Minibinder variants against a DUF3299 domain-containing protein

The target is a DUF3299 domain-containing protein from Cytophagia.

Target sequence: MRKLSLIGALLLCAGSILAQGKTDMWESFAKTKFEPKYYEKLGEYLFYPTFPADIKALEGKEITVQGFYVPFAPEDGNYIIISKYPMSQCFFCGGGGPESIAEVNFAKEPRKFQVDDLITVKGKLKLNADNLDHVNFILTDAVLVSK

Starting minibinder: MRLVIKSGRYRITAADGNEVDTRVQLYFLEDDDGNQRLVAYRTIEAPPDQEAEADARIERIADRLREKYLQ

Predicted starting complex, target first:
Amino acid sequence: MRKLSLIGALLLCAGSILAQGKTDMWESFAKTKFEPKYYEKLGEYLFYPTFPADIKALEGKEITVQGFYVPFAPEDGNYIIISKYPMSQCFFCGGGGPESIAEVNFAKEPRKFQVDDLITVKGKLKLNADNLDHVNFILTDAVLVSK
Amino acid sequence: MRLVIKSGRYRITAADGNEVDTRVQLYFLEDDDGNQRLVAYRTIEAPPDQEAEADARIERIADRLREKYLQ
Repeated sequence: MRKLSLIGALLLCAGSILAQGKTDMWESFAKTKFEPKYYEKLGEYLFYPTFPADIKALEGKEITVQGFYVPFAPEDGNYIIISKYPMSQCFFCGGGGPESIAEVNFAKEPRKFQVDDLITVKGKLKLNADNLDHVNFILTDAVLVSK
Repeated sequence: MRLVIKSGRYRITAADGNEVDTRVQLYFLEDDDGNQRLVAYRTIEAPPDQEAEADARIERIADRLREKYLQ
């Protein structure tokens, strides 16, 4: 007498959403550490960012950031500055630290924004340690994901 | 055109994991219409009991930026 129950071997590769999709990037940026570095041309010690390995691994890769528009980039440029915090609480008003702002360089000229518009952008991460005329975190080839 | 300075206190994390008291400065060029563009960002160590010295250091940094941008 045979008795063979064949239960179909269902290989469930459950697609774990390894939820890289919504890491708060501001929280990742906040892991940045700083060291004093002497700048001979200025005659001054300034803090220099040291990016942890997990942030360096994102350099050149597309990331998504949601932040508040603040009006401190050129009006007719194709880049903006966004903040983790609303303008009254932002880095430019003495709130948050240097990790709480980012430059966003759009691939195409974006629509005009109003102060404290909460926007989501997607772009390639560029890490800036050496150019003291720009912030530490820059998104390049960026697009607006939502309003 | 003039240089505008916005500065605030912030505690950063140093590479050894310790927190360091700093003054963070943003430097803007402001045109005659009041439009501002960020042109420099600087962070200096500033212990809480040395605010006047931090102000003096910030002003020296600002003078160098005025030389660079404002002739």

All structures and binding outcomes described here come from computation, not from measurement.

The predicted effect of R42I on binding, judged against the starting design, is an improvement. On the binder's third strand, Arg42 lies against target Leu46 and Leu132, hydrogen bonds to the Leu132 backbone and forms a salt bridge with target Asp133. Ile42 gives up the polar interactions but keeps both leucines, which suggests that a compact hydrophobic side chain suited to a strand serves this spot better. This mutant becomes the incumbent, the design on which further mutations are made.

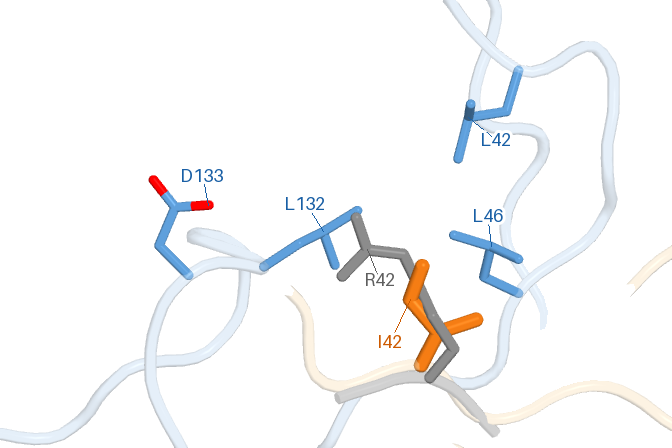
R42I beside target Leu42, Leu46, Leu132 and Asp133, with the old side chain gray, the new one orange and target residues blue. Each close-up shows one of several predicted models, with close polar atoms joined by dashes; the discussion ignores those that don't recur across predictions.

The pair V20N and L38D is evaluated next, and the result is a far looser predicted binder than the incumbent. Binder Val20 rests on target Phe47, while Leu38 only grazes target Phe72, Tyr79, Asp133 and Val135. The mutant cannot be placed reliably on the target. Polar groups may be unwelcome on these largely hydrophobic surfaces, but neither mutation can be blamed alone, and both are dropped.

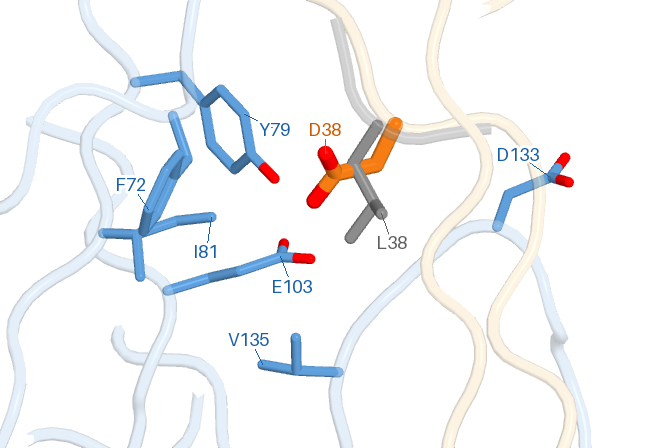
L38D laid onto the earlier design's pose, with target Phe72, Tyr79, Asp133 and Val135.

A note on I61E: it greatly weakens predicted affinity for the target. Ile61, on the binder's helix, touches target Leu42 and Glu44. No dependable complex emerges for the mutant, but a glutamate here would plausibly give up hydrophobic contact with the leucine and repel the target's acid. Ile61 stays.

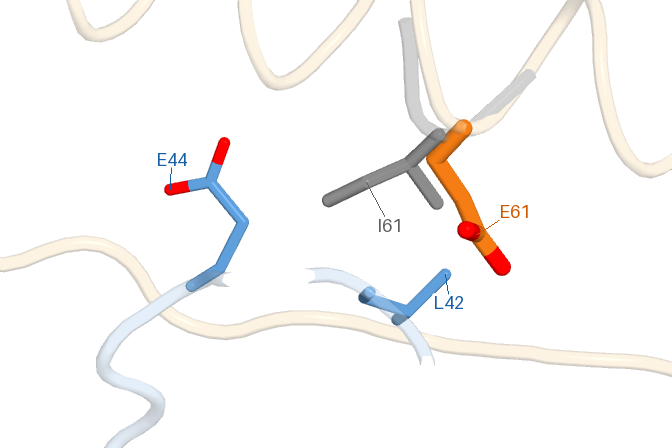
I61E superimposed on the earlier design's pose, beside target Leu42 and Glu44.

The Y41E mutant is built from the incumbent and is modelled as much the weaker binder. Tyr41, on the binder's third strand, nestles among target Phe91, Pro98, Ile101 and Val135. With glutamate the binding arrangement is uncertain, probably because a charge is costly to bury where the ring sat. The mutation is not kept.

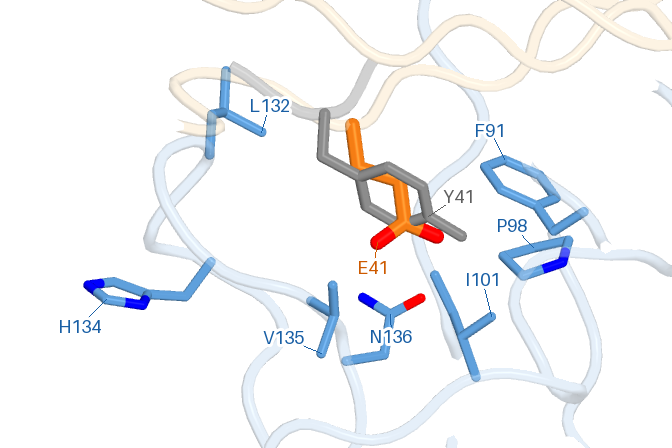
Y41E among target Phe91, Pro98, Ile101, Leu132 and Val135.

Following Y41F, the binder is expected to hold the target more tightly than the incumbent does. Removing the hydroxyl costs a hydrogen bond to the backbone of target Pro98, yet the ring still meets target Pro98 and Ile101 and now touches Gly97. The site appears to value the nonpolar ring above the hydrogen bond, although a salt bridge gained between binder Lys68 and target Asp133 may contribute. The incumbent now carries R42I and Y41F.

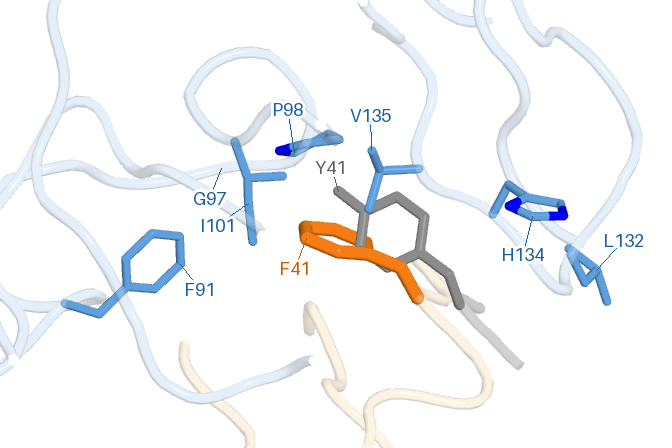
Y41F with target Phe91, Gly97, Pro98, Ile101 and Val135.

Judged against the incumbent, the computed effect of I12G is a reduction in binding. Ile12, on the binder's first strand, lies across target Phe34 and Phe47, whereas Gly12 makes no lasting contact. Glycine likely leaves these rings less covered and may also loosen the strand. Ile12 is retained.

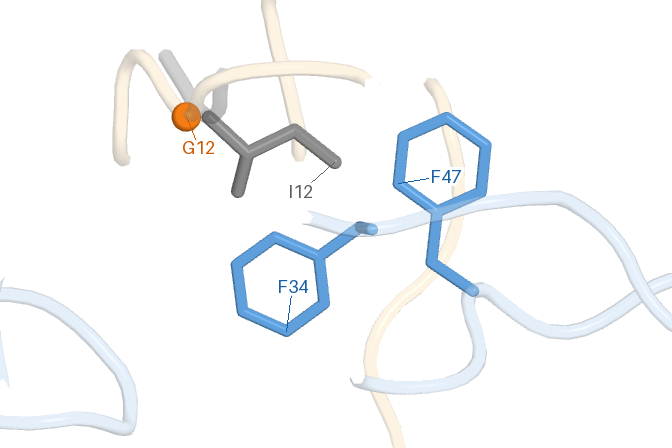
I12G next to target Phe34 and Phe47.

Under evaluation next are F28K and R57M together, and the mutant is predicted to bind far more loosely than the incumbent. Binder Phe28, on the second strand, contacts target Phe72. Arg57, on the binder's helix, forms a salt bridge with target Glu44 and a hydrogen bond to the backbone of target Tyr45. The mutant has no trustworthy docked structure, and losing the ring, the charge pair or both could be responsible. Neither mutation goes forward.

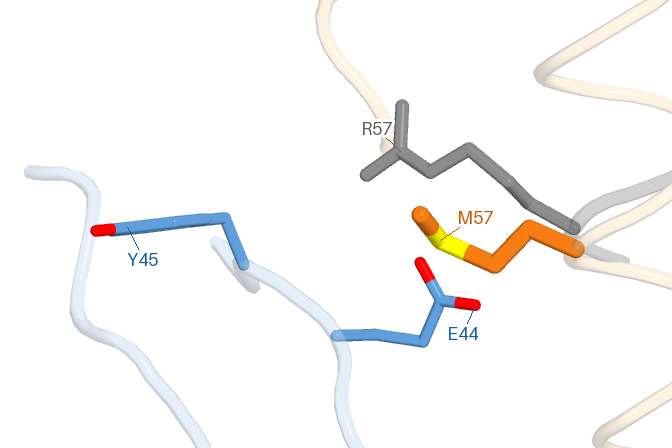
R57M laid onto the earlier design's pose, with target Glu44 and Tyr45.

As for R57F with R60D, the combination sharply lowers predicted affinity. In the incumbent, both of these helix arginines form salt bridges with target Glu44. The mutant's placement is unresolved, but removing both positive charges and adding an acid would plausibly turn attraction into repulsion. The share of each mutation is unknown, and both arginines stay.

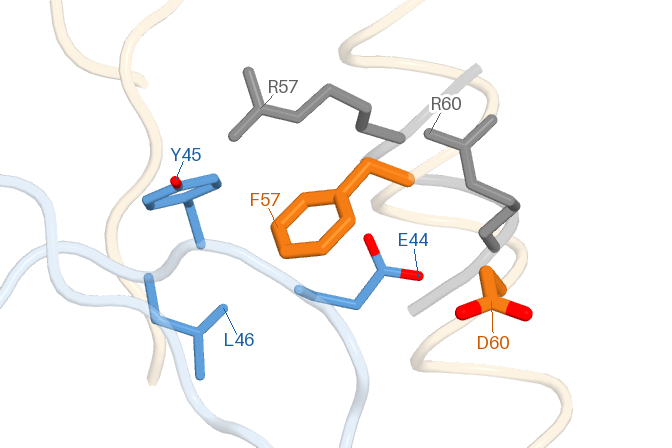
R57F and R60D near target Glu44, Tyr45 and Leu46.

Made from the same incumbent, the E45T mutant is by far the weaker binder in the prediction. Glu45, on the binder's third strand, leans on target Phe47, and with threonine no convincing bound arrangement is found. The shorter side chain might fail to reach the ring, but that contact hardly explains so large a loss. Glu45 is kept.

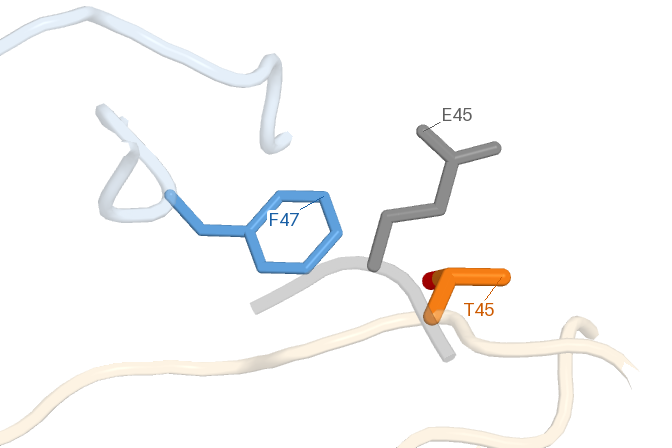
E45T beside target Phe47.

After A14S, the binder is expected to bind about as tightly as the incumbent. Alanine and serine at this first-strand position both merely brush target Lys33 and Phe34, so the added hydroxyl seems to have little to gain or disturb. The incumbent is unchanged.

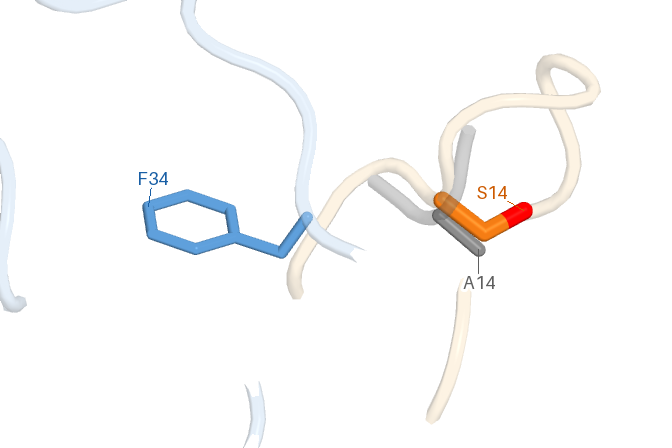
A14S beside target Phe34.

The effect of T43L, relative to the incumbent, is a drop in predicted binding. Thr43, on the binder's third strand, both touches target Phe47 and shares a backbone hydrogen bond with it. Leu43 preserves that bond but rests against target Pro98 instead. A larger side chain may fit poorly where the two backbones run so close, and threonine remains.

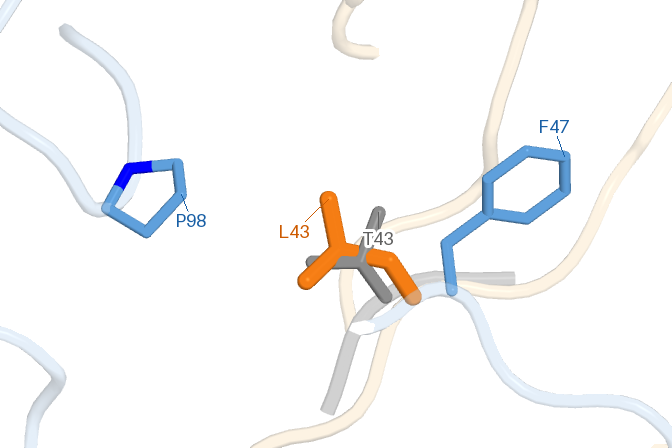
T43L with target Phe47 and Pro98.

The next mutant combines R37Y and I61V, and it is modelled as about as tight a binder as the incumbent. Binder Tyr37 lies on target Pro74 just as the arginine does. On the helix, Val61 keeps contact with target Leu42 but no longer reaches Glu44. Preserved hydrophobic contact may explain the tolerance, though opposing effects could also cancel. Neither mutation is adopted.

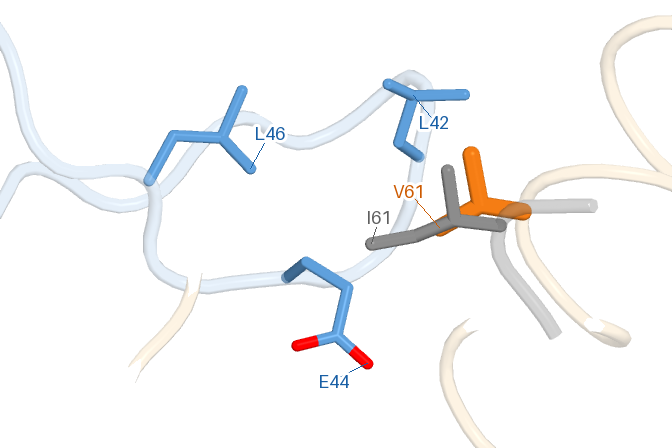
I61V near target Leu42, Glu44 and Leu46.

A note on Y10L: it weakens computed affinity for the target. Tyr10, on the binder's first strand, stretches along the target from Gly95 to Glu99 and hydrogen bonds to that glutamate. Leu10 touches target Phe91, Gly97 and Pro98 and makes no such bond. Elsewhere, binder Leu38 loses its backbone bond to target Phe72, and binder Lys68 its salt bridge with target Asp133. The cost could lie in leucine's fit or in these wider shifts, and the mutation is set aside.

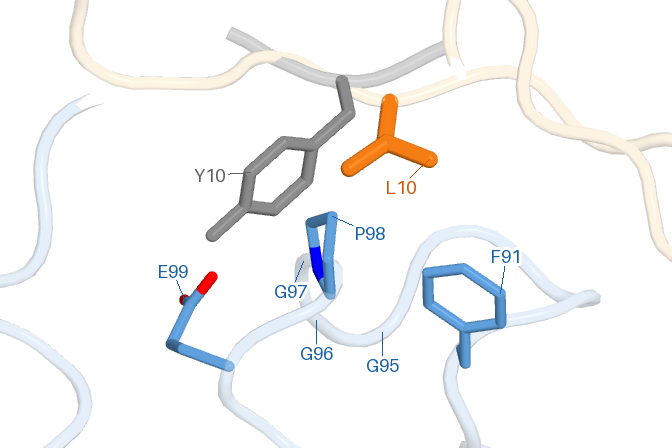
Y10L with target Phe91 and the stretch from Gly95 to Glu99.

The I12R mutant, built from the incumbent, is predicted to be the weaker binder. Arg12 still contacts target Phe34 and Phe47 and adds a salt bridge with target Glu99, while binder Tyr10 stops resting on target Pro98 and Glu99. The new charge pair apparently fails to repay the disturbed neighbor and the loss of a branched hydrophobic group against the rings. Ile12 stays.

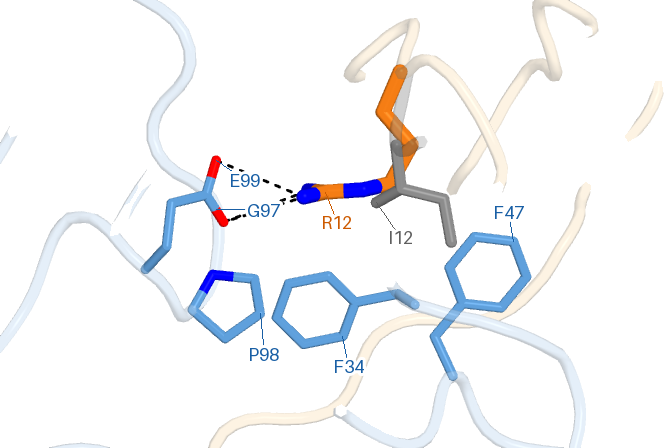
I12R among target Phe34, Phe47, Pro98 and Glu99.

Following R37L, predicted binding is about as tight as the incumbent's. Arg37, on the binder's third strand, sits against target Pro74, which leucine only skims. That contact seems to contribute little, and the incumbent stands.

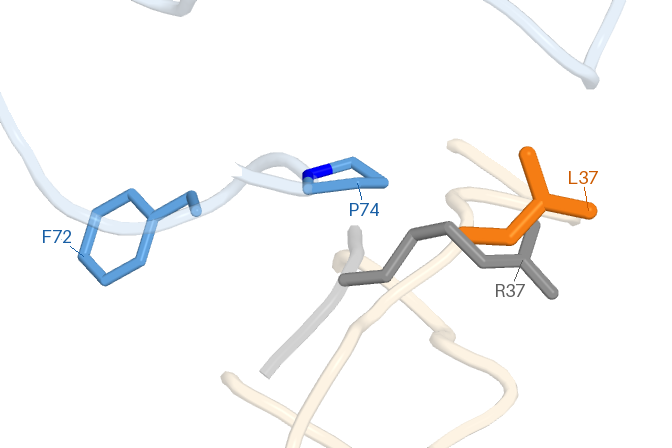
R37L near target Phe72 and Pro74.

The modelled effect of F41K, judged against the incumbent, is a large reduction in binding. Binder Phe41 fits against target Gly97, Pro98 and Ile101, and the lysine mutant has no well-defined position on the target. Since glutamate also fares badly here, the site appears to reject a charge of either sign in place of the ring. Phe41 is retained.

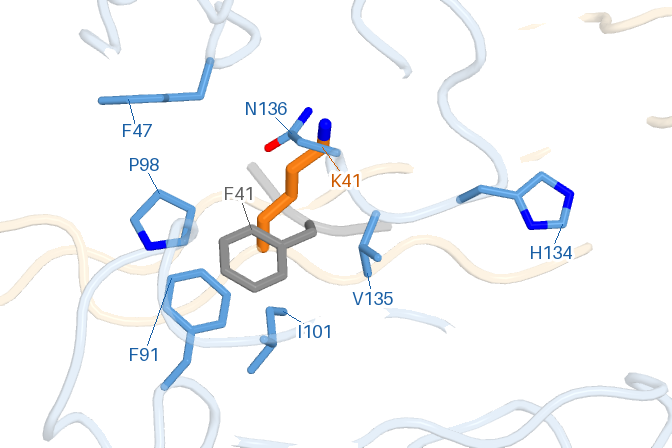
F41K among target Phe47, Phe91, Pro98, Ile101 and Val135.

Next comes G8F, which gives a looser predicted binder than the incumbent. Gly8, on the binder's first strand, scarcely reaches target Phe92, while Phe8 contacts target Phe91 and Gly94. Binder Tyr10 meanwhile loses its packing against target Gly95 and Glu99, and binder Val24 shifts from target Phe92 to Phe91. The added ring may crowd this target loop more than it complements it, and it is not kept.

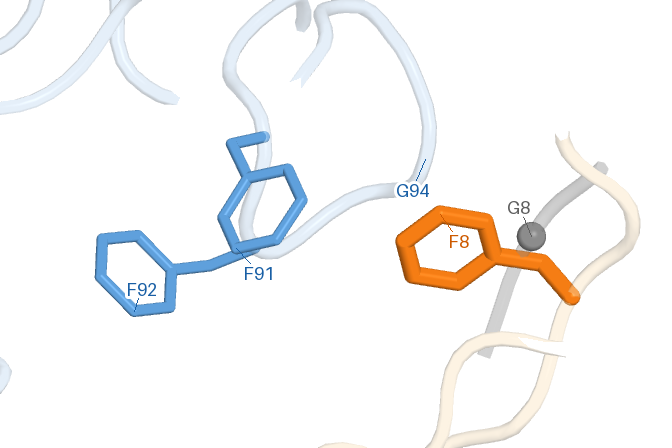
G8F beside target Phe91, Phe92 and Gly94.

As for Y10A with F28W, the pair improves predicted affinity over the incumbent. Ala10 gives up the tyrosine's broad contact and its hydrogen bond to target Glu99, only brushing target Gly96 and Gly97. Trp28 stays against target Phe72 and adds a hydrogen bond to its backbone, which an indole can donate and a phenyl ring cannot. Binder Ile12 also gains target Pro98, and binder Lys6 gains target Phe92. The new bond, the repacking or both may help, but neither mutation is tested alone. Both join R42I and Y41F in the incumbent.

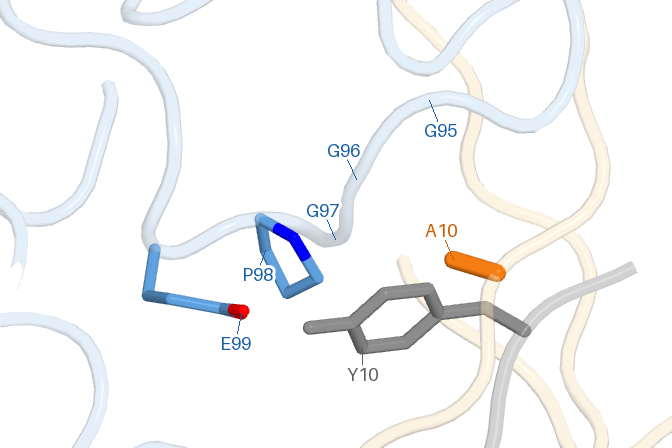
Y10A alongside target Gly95, Gly96, Gly97, Pro98 and Glu99.

The T43F mutant is built from this new incumbent and is computed to be much the weaker binder. Phe43 keeps threonine's backbone bond and contact with target Phe47 and also reaches target Pro98, so the contacts alone do not explain the loss. Taken with T43L, the result suggests that bulk is poorly accommodated here. Thr43 stays.

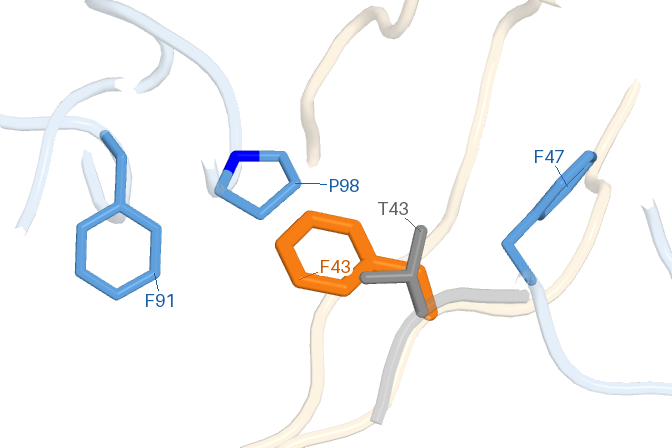
T43F with target Phe47, Phe91 and Pro98.

The best design of the series carries Y10A, F28W, Y41F and R42I. It is predicted to bind far better than the starting design, and its interface is modelled with confidence.

Final sequence: MRLVIKSGRARITAADGNEVDTRVQLYWLEDDDGNQRLVAFITIEAPPDQEAEADARIERIADRLREKYLQ

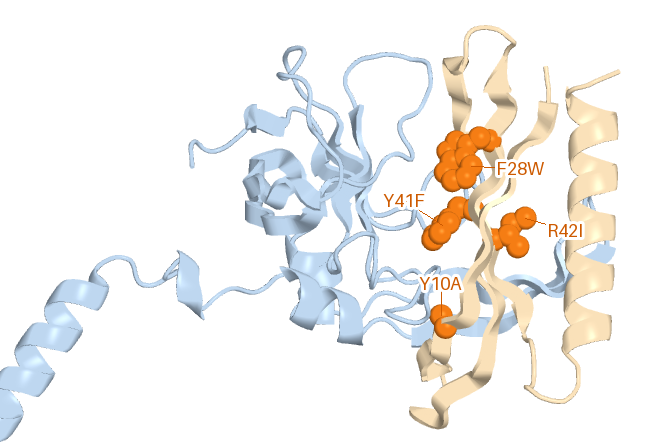
The whole final complex, with the target pale blue, the binder pale orange and the side chains that differ from the start as orange spheres.

The predictions favor a binder whose strands present a mostly hydrophobic face, held in register by backbone hydrogen bonds from binder Thr13 and Ala15 to target Phe34, from binder Thr43 to target Phe47, and from binder Phe41 to target Leu132. Single mutations support phenylalanine at binder position 41 against target Pro98 and Ile101, isoleucine at 42 against target Leu46, and isoleucine at 12 across target Phe34 and Phe47. They also favor keeping the binder's small Thr43 and, for less clear reasons, its Glu45.

On the binder's helix, the predictions favor an aliphatic residue at 61 against target Leu42, and arginines at 57 and 60 facing target Glu44. The case for those arginines rests on paired mutations, as does the case for binder Trp28 at target Phe72, which is best carried together with Ala10. Binder positions 14 and 37 appear tolerant of the substitutions tried. The changes to avoid, by these predictions, are a charge at binder position 41, an acid on the helix near target Glu44, glycine or arginine at 12, leucine at 10, bulky side chains at 8 or 43, and polar replacements at 20 and 38 together.